# An antibody Fv against an NYN domain-containing protein

An aspartate on a target helix faces the antibody's third heavy-chain loop, CDR-H3, in a site that mixes acidic side chains with hydrophobic patches. The target is an NYN domain-containing protein from the Terrabacteria group, possibly one domain of a longer chain. All structures and binding effects here are predicted from computer models, not measured.

Target sequence: MERLIVDGYNVIHAWPSLKKLLSTASLEAARDELIQRVSVLGMITGESVTVVFDAHHSTSRANSSEMVEGVQVTFTRKGHSADHAIERLAYDASKSRDIITVATSDRFQRDLVRGMGGAVISALELERRVIEAEQEMTRRVKKYQ

Starting Fv: VH: EVKLLESGPGLVAPSESLSITCTISGFLLILYRVSWIRQPPGKGLEWLGVIGMFGKTTFNSLFKSRLSITRDNSKSQVFLEMDSLQTDDTAMYYCAKLSALAALGYWGQGTSVTVSS VL: EIVMTQSPKFMSTSIGDRVNITCKATQNVGRRVTWYQQKPGQSPQALIFLADIQFTGVPARFTGSGSGTDFTLTINNVKSEDLADYFCLQRSGNRLTFGSGTKLEIK

Predicted starting complex, target first:
């Protein structure tokens, strides 16, 4: 199984459009936009997409995870970082021999994931892939008009 | 900034049809889903239906026979059509963006529709 | 078809009280429940999404809990501005179901 794991806030702060949305609208708007855009990517590529966020505003004692728009969205529990959750997901996927790509621009996380045999792409490379997928989806919608 | 604005007729005679326009800015309509909701005076919220990617529609079964949802992507508009109105169709009508996490996180202000002779 | 049964339909409470509002789904909906506040004359505003995660700017006294079929909105230390109707909403794919609503009045 091919899996894409996205460091949610790392990407939000790296993409100019999401960073602008965060400052001019809301965190909720930025998260929703990211999820929608990687949902389109997952539909085009067939990858299983997971997005991980720090749960700074949650009172939950456990990580929460739910499938939304065909994307697995995980909010970490209080006191736990997205970095640790991503490392756990990558480790678990390597044990099941899944093909793993982690999207992050965090240098230390990159080295750890590569050490586990996973691939890493930057947040900007993820954006490029998302744009390509959106262009493909638009072509498909126009074809059936 | 995400914005939705409903525009409707205000008053409709019984047995006539309703047409409401939702004008949207701040997101690409072709890639997103828009839902319609109504609220009769003093009552709860009723989900009517949704239009999403590829123009796919899903309707509340109670309204399916009377309801049509369409869109014009070039004008960033979604249209609600409802046939054979009766007085109990009097309500505030809302459009809202169907969001990934919050379901209906962004609502229009609503437009009031009164069905009366 | 998923039905959301919300209770109570009406509650009168005093400032400083703790209020619980419940929703029960006829089928397992995971954590896909959103809670809304609707003040008189306004559109609904989201308080809690994915059962227990607060929207930015929502006071900490609003909390959510539950998963599967049973969900609770808790309002701690009720304030006069909490006079509103409250609704739960579940999402299954593109289908949505609202709870019937709870009218909260302040004595």
């Amino acid at each position: 199984m091919e899996r894409l794991i996205v460091d949610g806030y790392n990407v939000i702060h790296a993409w100019p459009s999401l960073k602008k949305l965060l400052s001019t609208a809301s965190l909720e708007a930025a998260r929703d936009e990211l999820i929608q855009r990687v949902s389109v990517l997952g539909m085009i590529t067939g990858e299983s997409v997971t997005v991980v966020f720090d749960a700074h505003h949650s009172t939950s004692r456990a990580n929460s995870s739910e499938m939304v728009e065909g994307v697995q969205v995980t909010f970490t529990r209080k006191g736990h970082s997205a970095d640790h959750a991503i490392e756990r997901l990558a480790y678990d996927a390597s044990k099941s021999r899944d093909i793993i790509t982690v999207a992050t621009s965090d240098r230390f996380q990159r080295d750890l994931v590569r050490g586990m045999g996973g691939a890493v792409i930057s947040a900007l490379e993820l954006e490029r892939r998302v744009i390509e997928a959106e262009q493909e989806m638009t072509r498909r919608v126009k074809k059936y008009q | 900034e995400v914005k939705l604005l409903e525009s409707g007729p205000g008053l409709v005679a019984p047995s006539e049809s309703l047409s409401i326009t939702c004008t949207i800015s701040g997101f690409l309509l072709i890639l997103y889903r828009v839902s319609w909701i109504r609220q009769p005076p003093g009552k709860g919220l009723e989900w009517l239906g949704v239009i999403g990617m590829f123009g796919k529609t899903t309707f509340n079964s109670l309204f399916k026979s009377r309801l049509s949802i369409t869109r014009d992507n070039s004008k960033s508009q979604v249209f609600l059509e409802m046939d054979s109105l009766q007085t109990d169709d009097t309500a505030m009508y809302y459009c809202a963006k169907l969001s990934a996490l919050a379901a209906l996180g962004y609502w229009g202000q609503g437009t009031s529709v009164t069905v009366s002779s | 078809e998923i039905v959301m049964t919300q209770s109570p339909k009406f509650m009168s409470t005093s400032i400083g009280d703790r209020v619980n509002i419940t929703c029960k789904a006829t089928q397992n909906v995971g954590r896909r429940v959103t809670w809304y506040q609707q003040k008189p004359g306004q559109s609904p505003q989201a308080l809690i999404f994915l059962a227990d995660i607060q929207f930015t700017g929502v006071p900490a006294r609003f909390t959510g809990s539950g998963s599967g079929t049973d969900f609770t909105l808790t309002i701690n230390n009720v304030k006069s501005e909490d006079l509103a109707d409250y609704f739960c909403l579940q999402r299954s794919g593109n289908r949505l179901t609202f709870g019937s609503g709870t009218k909260l009045e302040i004595k």

Numbering is sequential along each chain rather than by an antibody convention, which makes the target aspartate D32.

## Trial 1: heavy-chain F54→M

Heavy-chain F54, in CDR-H2, lies against M137, R140 and V141 on the target's last helix. Following F54→M, the complex is predicted to be about as stable as the starting one. Methionine keeps target V141 and reaches Y144, so a flexible hydrophobic chain seems an adequate stand-in for the ring. F54 stays.

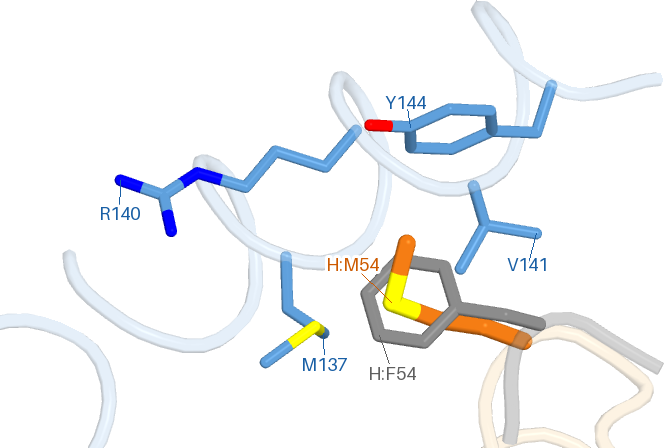
Heavy-chain F54→M near target M137, R140, V141 and Y144, with the old side chain gray, the new one orange and target residues blue. The close-ups each come from a single predicted structure, whose polar contacts are dashed; some don't hold up in repeat predictions, and the text doesn't count them.

## Trial 2: heavy-chain A100→P

Heavy-chain A100, in CDR-H3, touches target I35. In a word, the prediction for A100→P is better. Proline contacts target D32, I35, Q36 and E69, and the heavy-chain A102 backbone gains a hydrogen bond to D32. The ring probably fills space while restraining the loop in a useful shape. This becomes the running best.

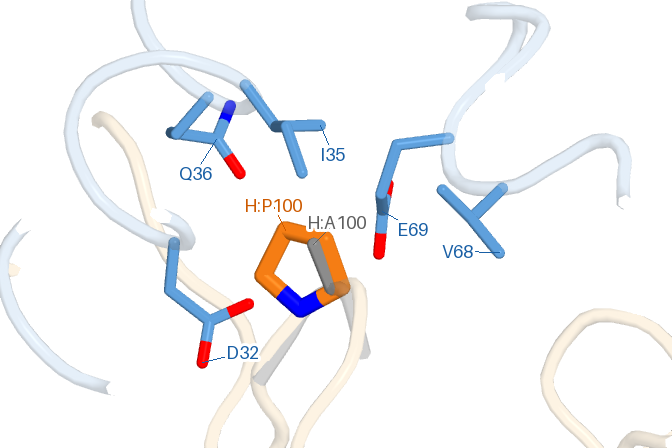
Heavy-chain A100→P with target D32, I35, Q36, V68 and E69.

## Trial 3: heavy-chain A102→T

Heavy-chain A102 meets the target through that backbone bond to D32. Variant A102→T behaves as an improved binder in the model. Threonine keeps the bond, adds one from its side chain, and rests against target E28 and D32. A hydroxyl suits a carboxylate, which likely explains the gain. T102 is carried forward.

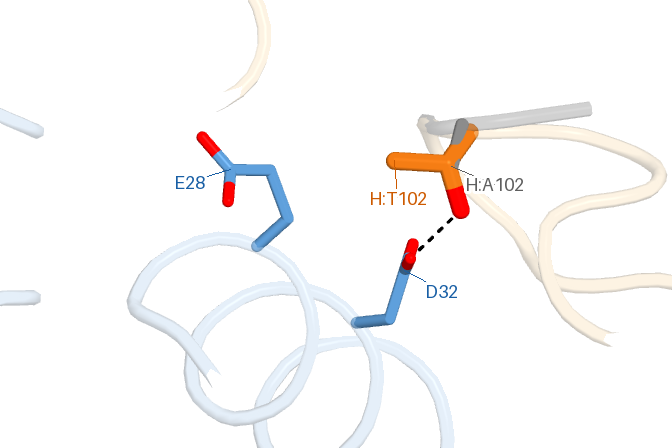
Heavy-chain A102→T with target E28 and D32.

## Trial 4: heavy-chain I30→M

Heavy-chain I30, in CDR-H1, sits against target V141. Following I30→M, computed stability is essentially unchanged. Methionine only grazes target T138, while heavy-chain Y106 gains a hydrogen bond to target S26. The V141 contact may contribute little, or the new bond may offset its loss. I30 stays.

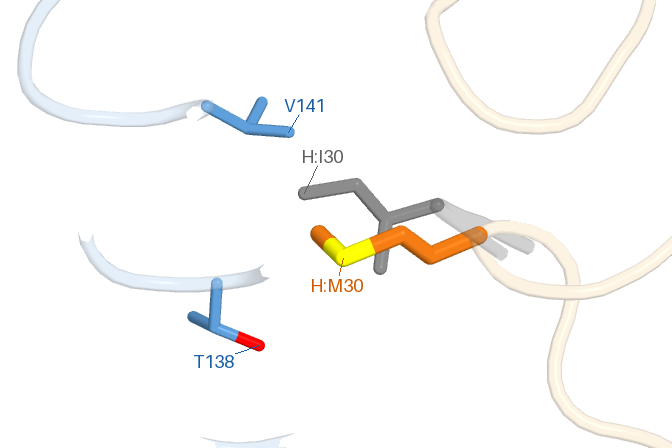
Heavy-chain I30→M with target T138 and V141.

## Trial 5: heavy-chain S99→G/L101→P

In CDR-H3, S99 touches target D32. L101 nestles among target R31, I35, V68 and V73, and its backbone hydrogen-bonds to D32. The predicted verdict on S99→G/L101→P is worse.

Glycine hardly reaches D32, and proline retains only I35. Proline has no backbone NH to donate, and the backbone bonds from both positions 101 and 102 to D32 disappear. These losses plausibly explain the decline, though neither substitution is tested alone. Both are dropped.

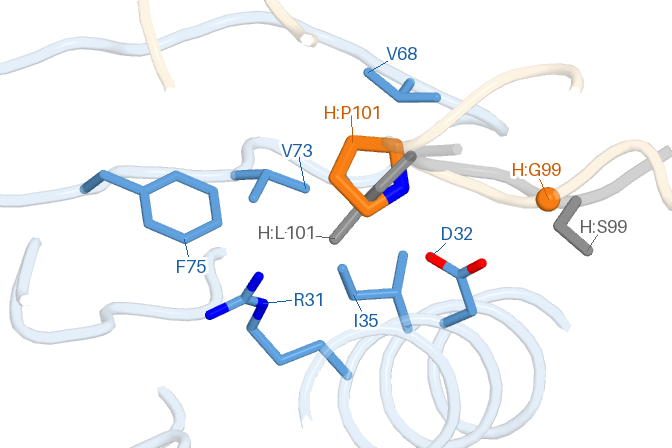
Heavy-chain S99→G/L101→P with target R31, D32, I35, V68, V73 and F75.

## Trial 6: light-chain I53→R

Light-chain I53, in CDR-L2, leans on F75 in a target strand. Variant I53→R is modelled as roughly equivalent to the running best. Arginine also lies against F75, presumably because its long stem can replace isoleucine's hydrocarbon surface. I53 stays.

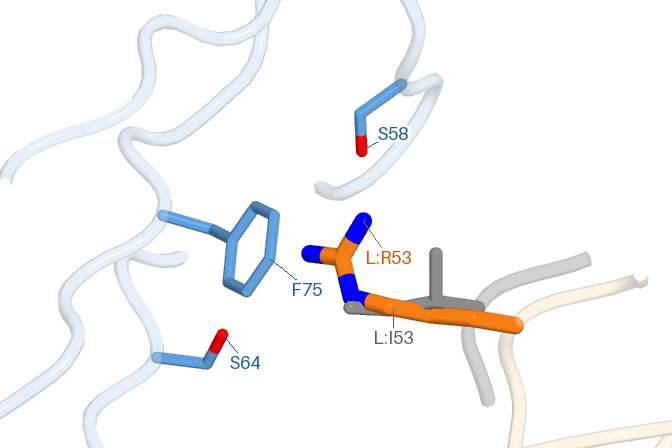
Light-chain I53→R with target S58, S64 and F75.

## Trial 7: light-chain F49→Y

Light-chain F49, a framework residue, contacts target E28. Following F49→Y, the complex is predicted to be about equally stable. Tyrosine keeps that contact and hydrogen-bonds to target R31, but light-chain R31 now sits near the like-charged target R77. The effects may cancel. F49 stays.

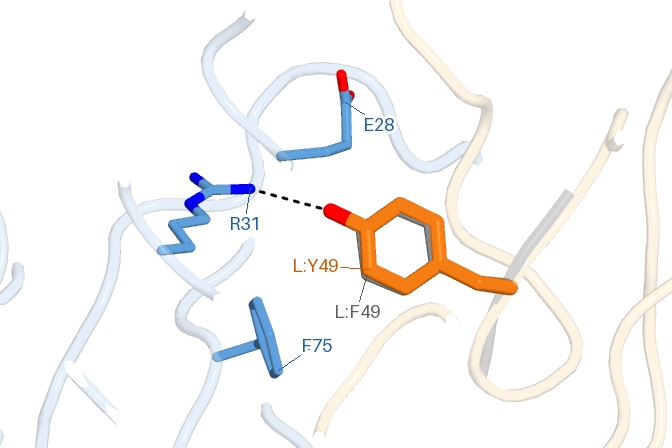
Light-chain F49→Y with target E28, R31 and F75.

## Trial 8: heavy-chain T102→A/light-chain I53→N

Heavy-chain T102 touches target E28 and hydrogen-bonds to D32, while light-chain I53 rests on target F75. Summed up in a word, the computed result for the pair is worse.

Alanine keeps only the backbone bond, and asparagine just brushes target S58 and F75. Trial 3 favors threonine over alanine in isolation, so the reversal probably accounts for at least part of the decline. Asparagine's share is unknown. Neither is kept.

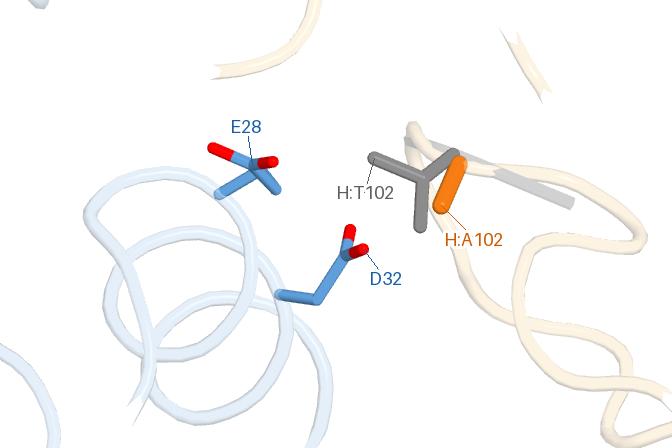
Heavy-chain T102→A with target E28 and D32.

## Trial 9: heavy-chain S99→I

Heavy-chain S99 sits against target D32. Variant S99→I behaves as a compromised binder in the model. Isoleucine still touches D32, but heavy-chain T102 loses its backbone bond to D32 and its packing against target E28 and D32. The bulkier, branched side chain probably disturbs the loop's fit around the aspartate. S99 stays.

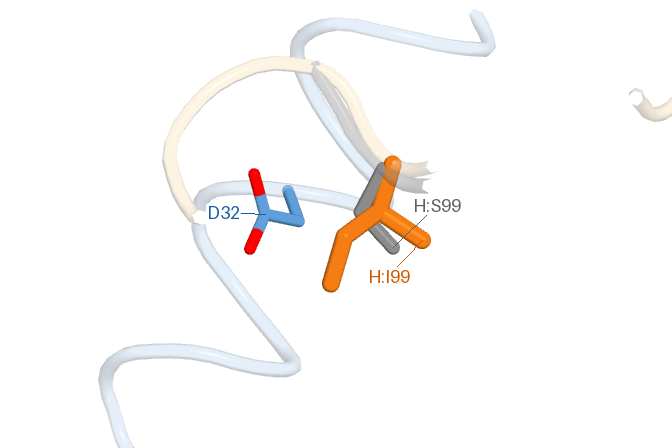
Heavy-chain S99→I with target D32.

## Trial 10: light-chain G30→K/I53→Y

Light-chain G30, in CDR-L1, scarcely reaches target E66, and I53 contacts target F75. Following G30→K/I53→Y, predicted stability is much the same. Lysine lies against E66 without a salt bridge. Tyrosine touches target S60 and F75 and hydrogen-bonds to S64, which light-chain R31 no longer contacts. The pair may simply trade contacts, and is not kept.

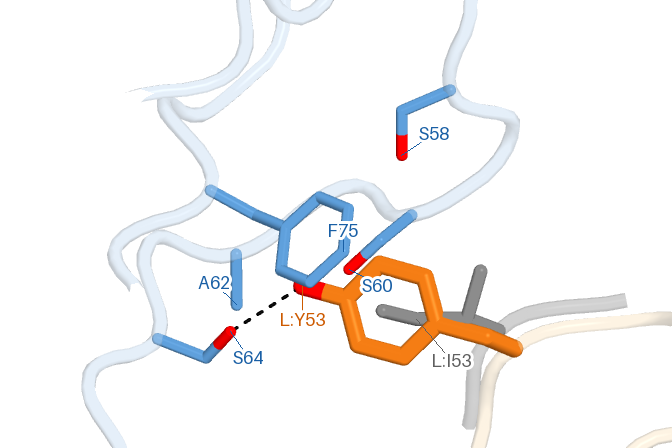
Light-chain I53→Y with target S58, S60, A62, S64 and F75.

## Trial 11: heavy-chain Y32→V

Heavy-chain Y32, in CDR-H1, hydrogen-bonds to target E33 and rests on Q36. The one-word prediction for Y32→V is neutral. Valine makes no lasting target contact, but new hydrogen bonds join heavy-chain R33 to target Q36 and heavy-chain Y106 to target S26. Tyrosine's contribution appears modest or replaceable. The running best is unchanged.

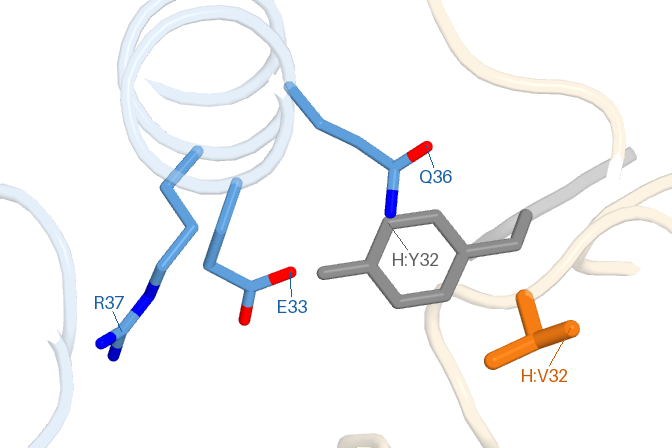
Heavy-chain Y32→V with target E33, Q36 and R37.

## Trial 12: heavy-chain L101→F

Heavy-chain L101 occupies the patch formed by target R31, I35, V68 and V73, with its backbone bonded to D32. Variant L101→F is predicted to be a severely compromised binder. Phenylalanine keeps all these contacts and also reaches target D32, F53 and F75, so lost contacts at this position cannot explain the result. The rigid ring may be too large to fit without strain. L101 stays.

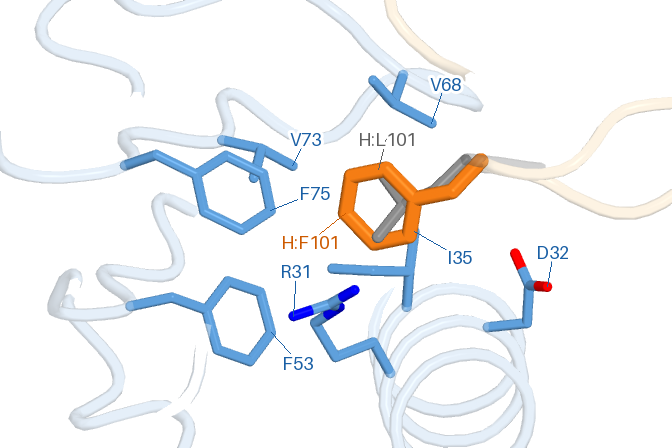
Heavy-chain L101→F with target R31, D32, I35, F53, V68, V73 and F75.

## Trial 13: heavy-chain Y32→R/light-chain L50→I

Heavy-chain Y32 engages target E33 and Q36, and light-chain L50, in CDR-L2, touches target E66. Following both substitutions, the modelled complex is more stable. Arginine forms a salt bridge with E33 and keeps Q36, while isoleucine only skims E66. Charge pairing is an attractive explanation, but neither substitution is isolated. Both enter the running best.

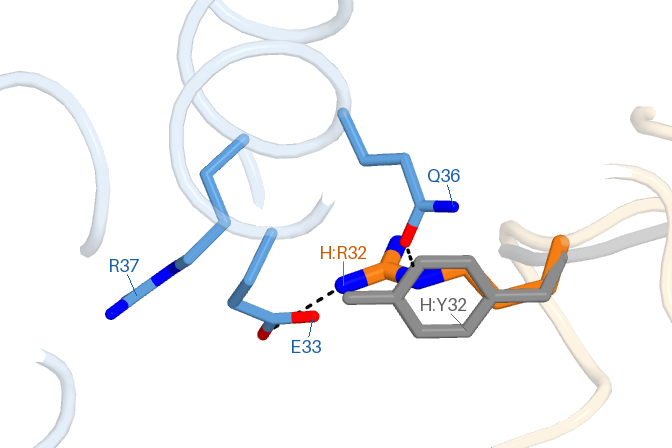
Heavy-chain Y32→R with target E33, Q36 and R37.

## Trial 14: heavy-chain F54→L/light-chain T56→S

Heavy-chain F54 now spans target M137, R140, V141 and Y144. Light-chain T56, in CDR-L2, hydrogen-bonds to target E28 through backbone and side chain. The pair's computed effect is, in a word, neutral. Leucine keeps M137 and V141, and serine preserves the bonds to E28, suggesting that the essential chemistry survives. Neither is kept.

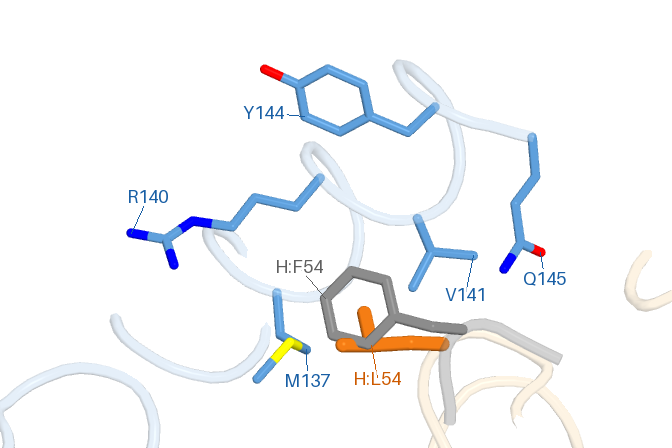
Heavy-chain F54→L with target M137, R140, V141, Y144 and Q145.

## The resulting design

The overall best comes from trial 13, with heavy-chain Y32→R/A100→P/A102→T and light-chain L50→I. It is predicted to bind far better than the start, and its interface is modelled with confidence.

Final Fv: VH: EVKLLESGPGLVAPSESLSITCTISGFLLILRRVSWIRQPPGKGLEWLGVIGMFGKTTFNSLFKSRLSITRDNSKSQVFLEMDSLQTDDTAMYYCAKLSPLTALGYWGQGTSVTVSS VL: EIVMTQSPKFMSTSIGDRVNITCKATQNVGRRVTWYQQKPGQSPQALIFIADIQFTGVPARFTGSGSGTDFTLTINNVKSEDLADYFCLQRSGNRLTFGSGTKLEIK

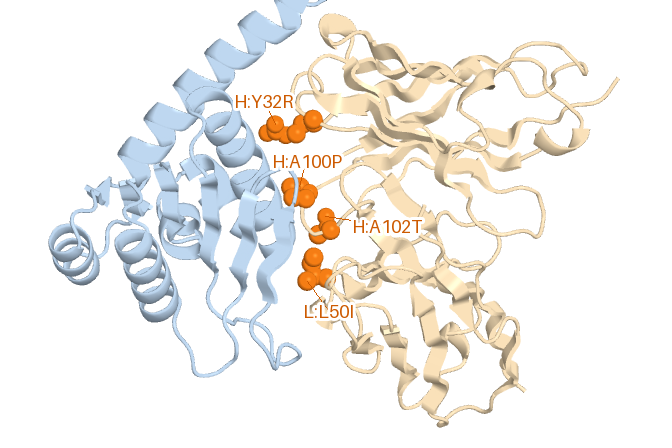
The final complex, with the target pale blue, the binder pale orange and side chains that differ from the start as orange spheres.

## What this target wants

The predictions favor a close CDR-H3 fit around target D32 and I35. On the heavy chain, that means small serine at 99, proline at 100, leucine at 101 with its backbone bonded to D32, and threonine's hydroxyl at 102.

Around this core, the favored design pairs arginines with glutamates: heavy-chain R32 with target E33, light-chain R32 with target E66, and heavy-chain R33 and light-chain R91 with target E69. None of these bridges is tested alone. Light-chain 56 offers target E28 a hydroxyl, heavy-chain 54 tolerates several hydrophobic side chains against target V141, and light-chain 53 accepts varied large ones against target F75.

The predictions argue against isoleucine at heavy-chain 99, the S99→G/L101→P pair, reverting heavy-chain 102 to alanine and, most strongly, phenylalanine at heavy-chain 101, where extra contacts accompany much weaker predicted binding.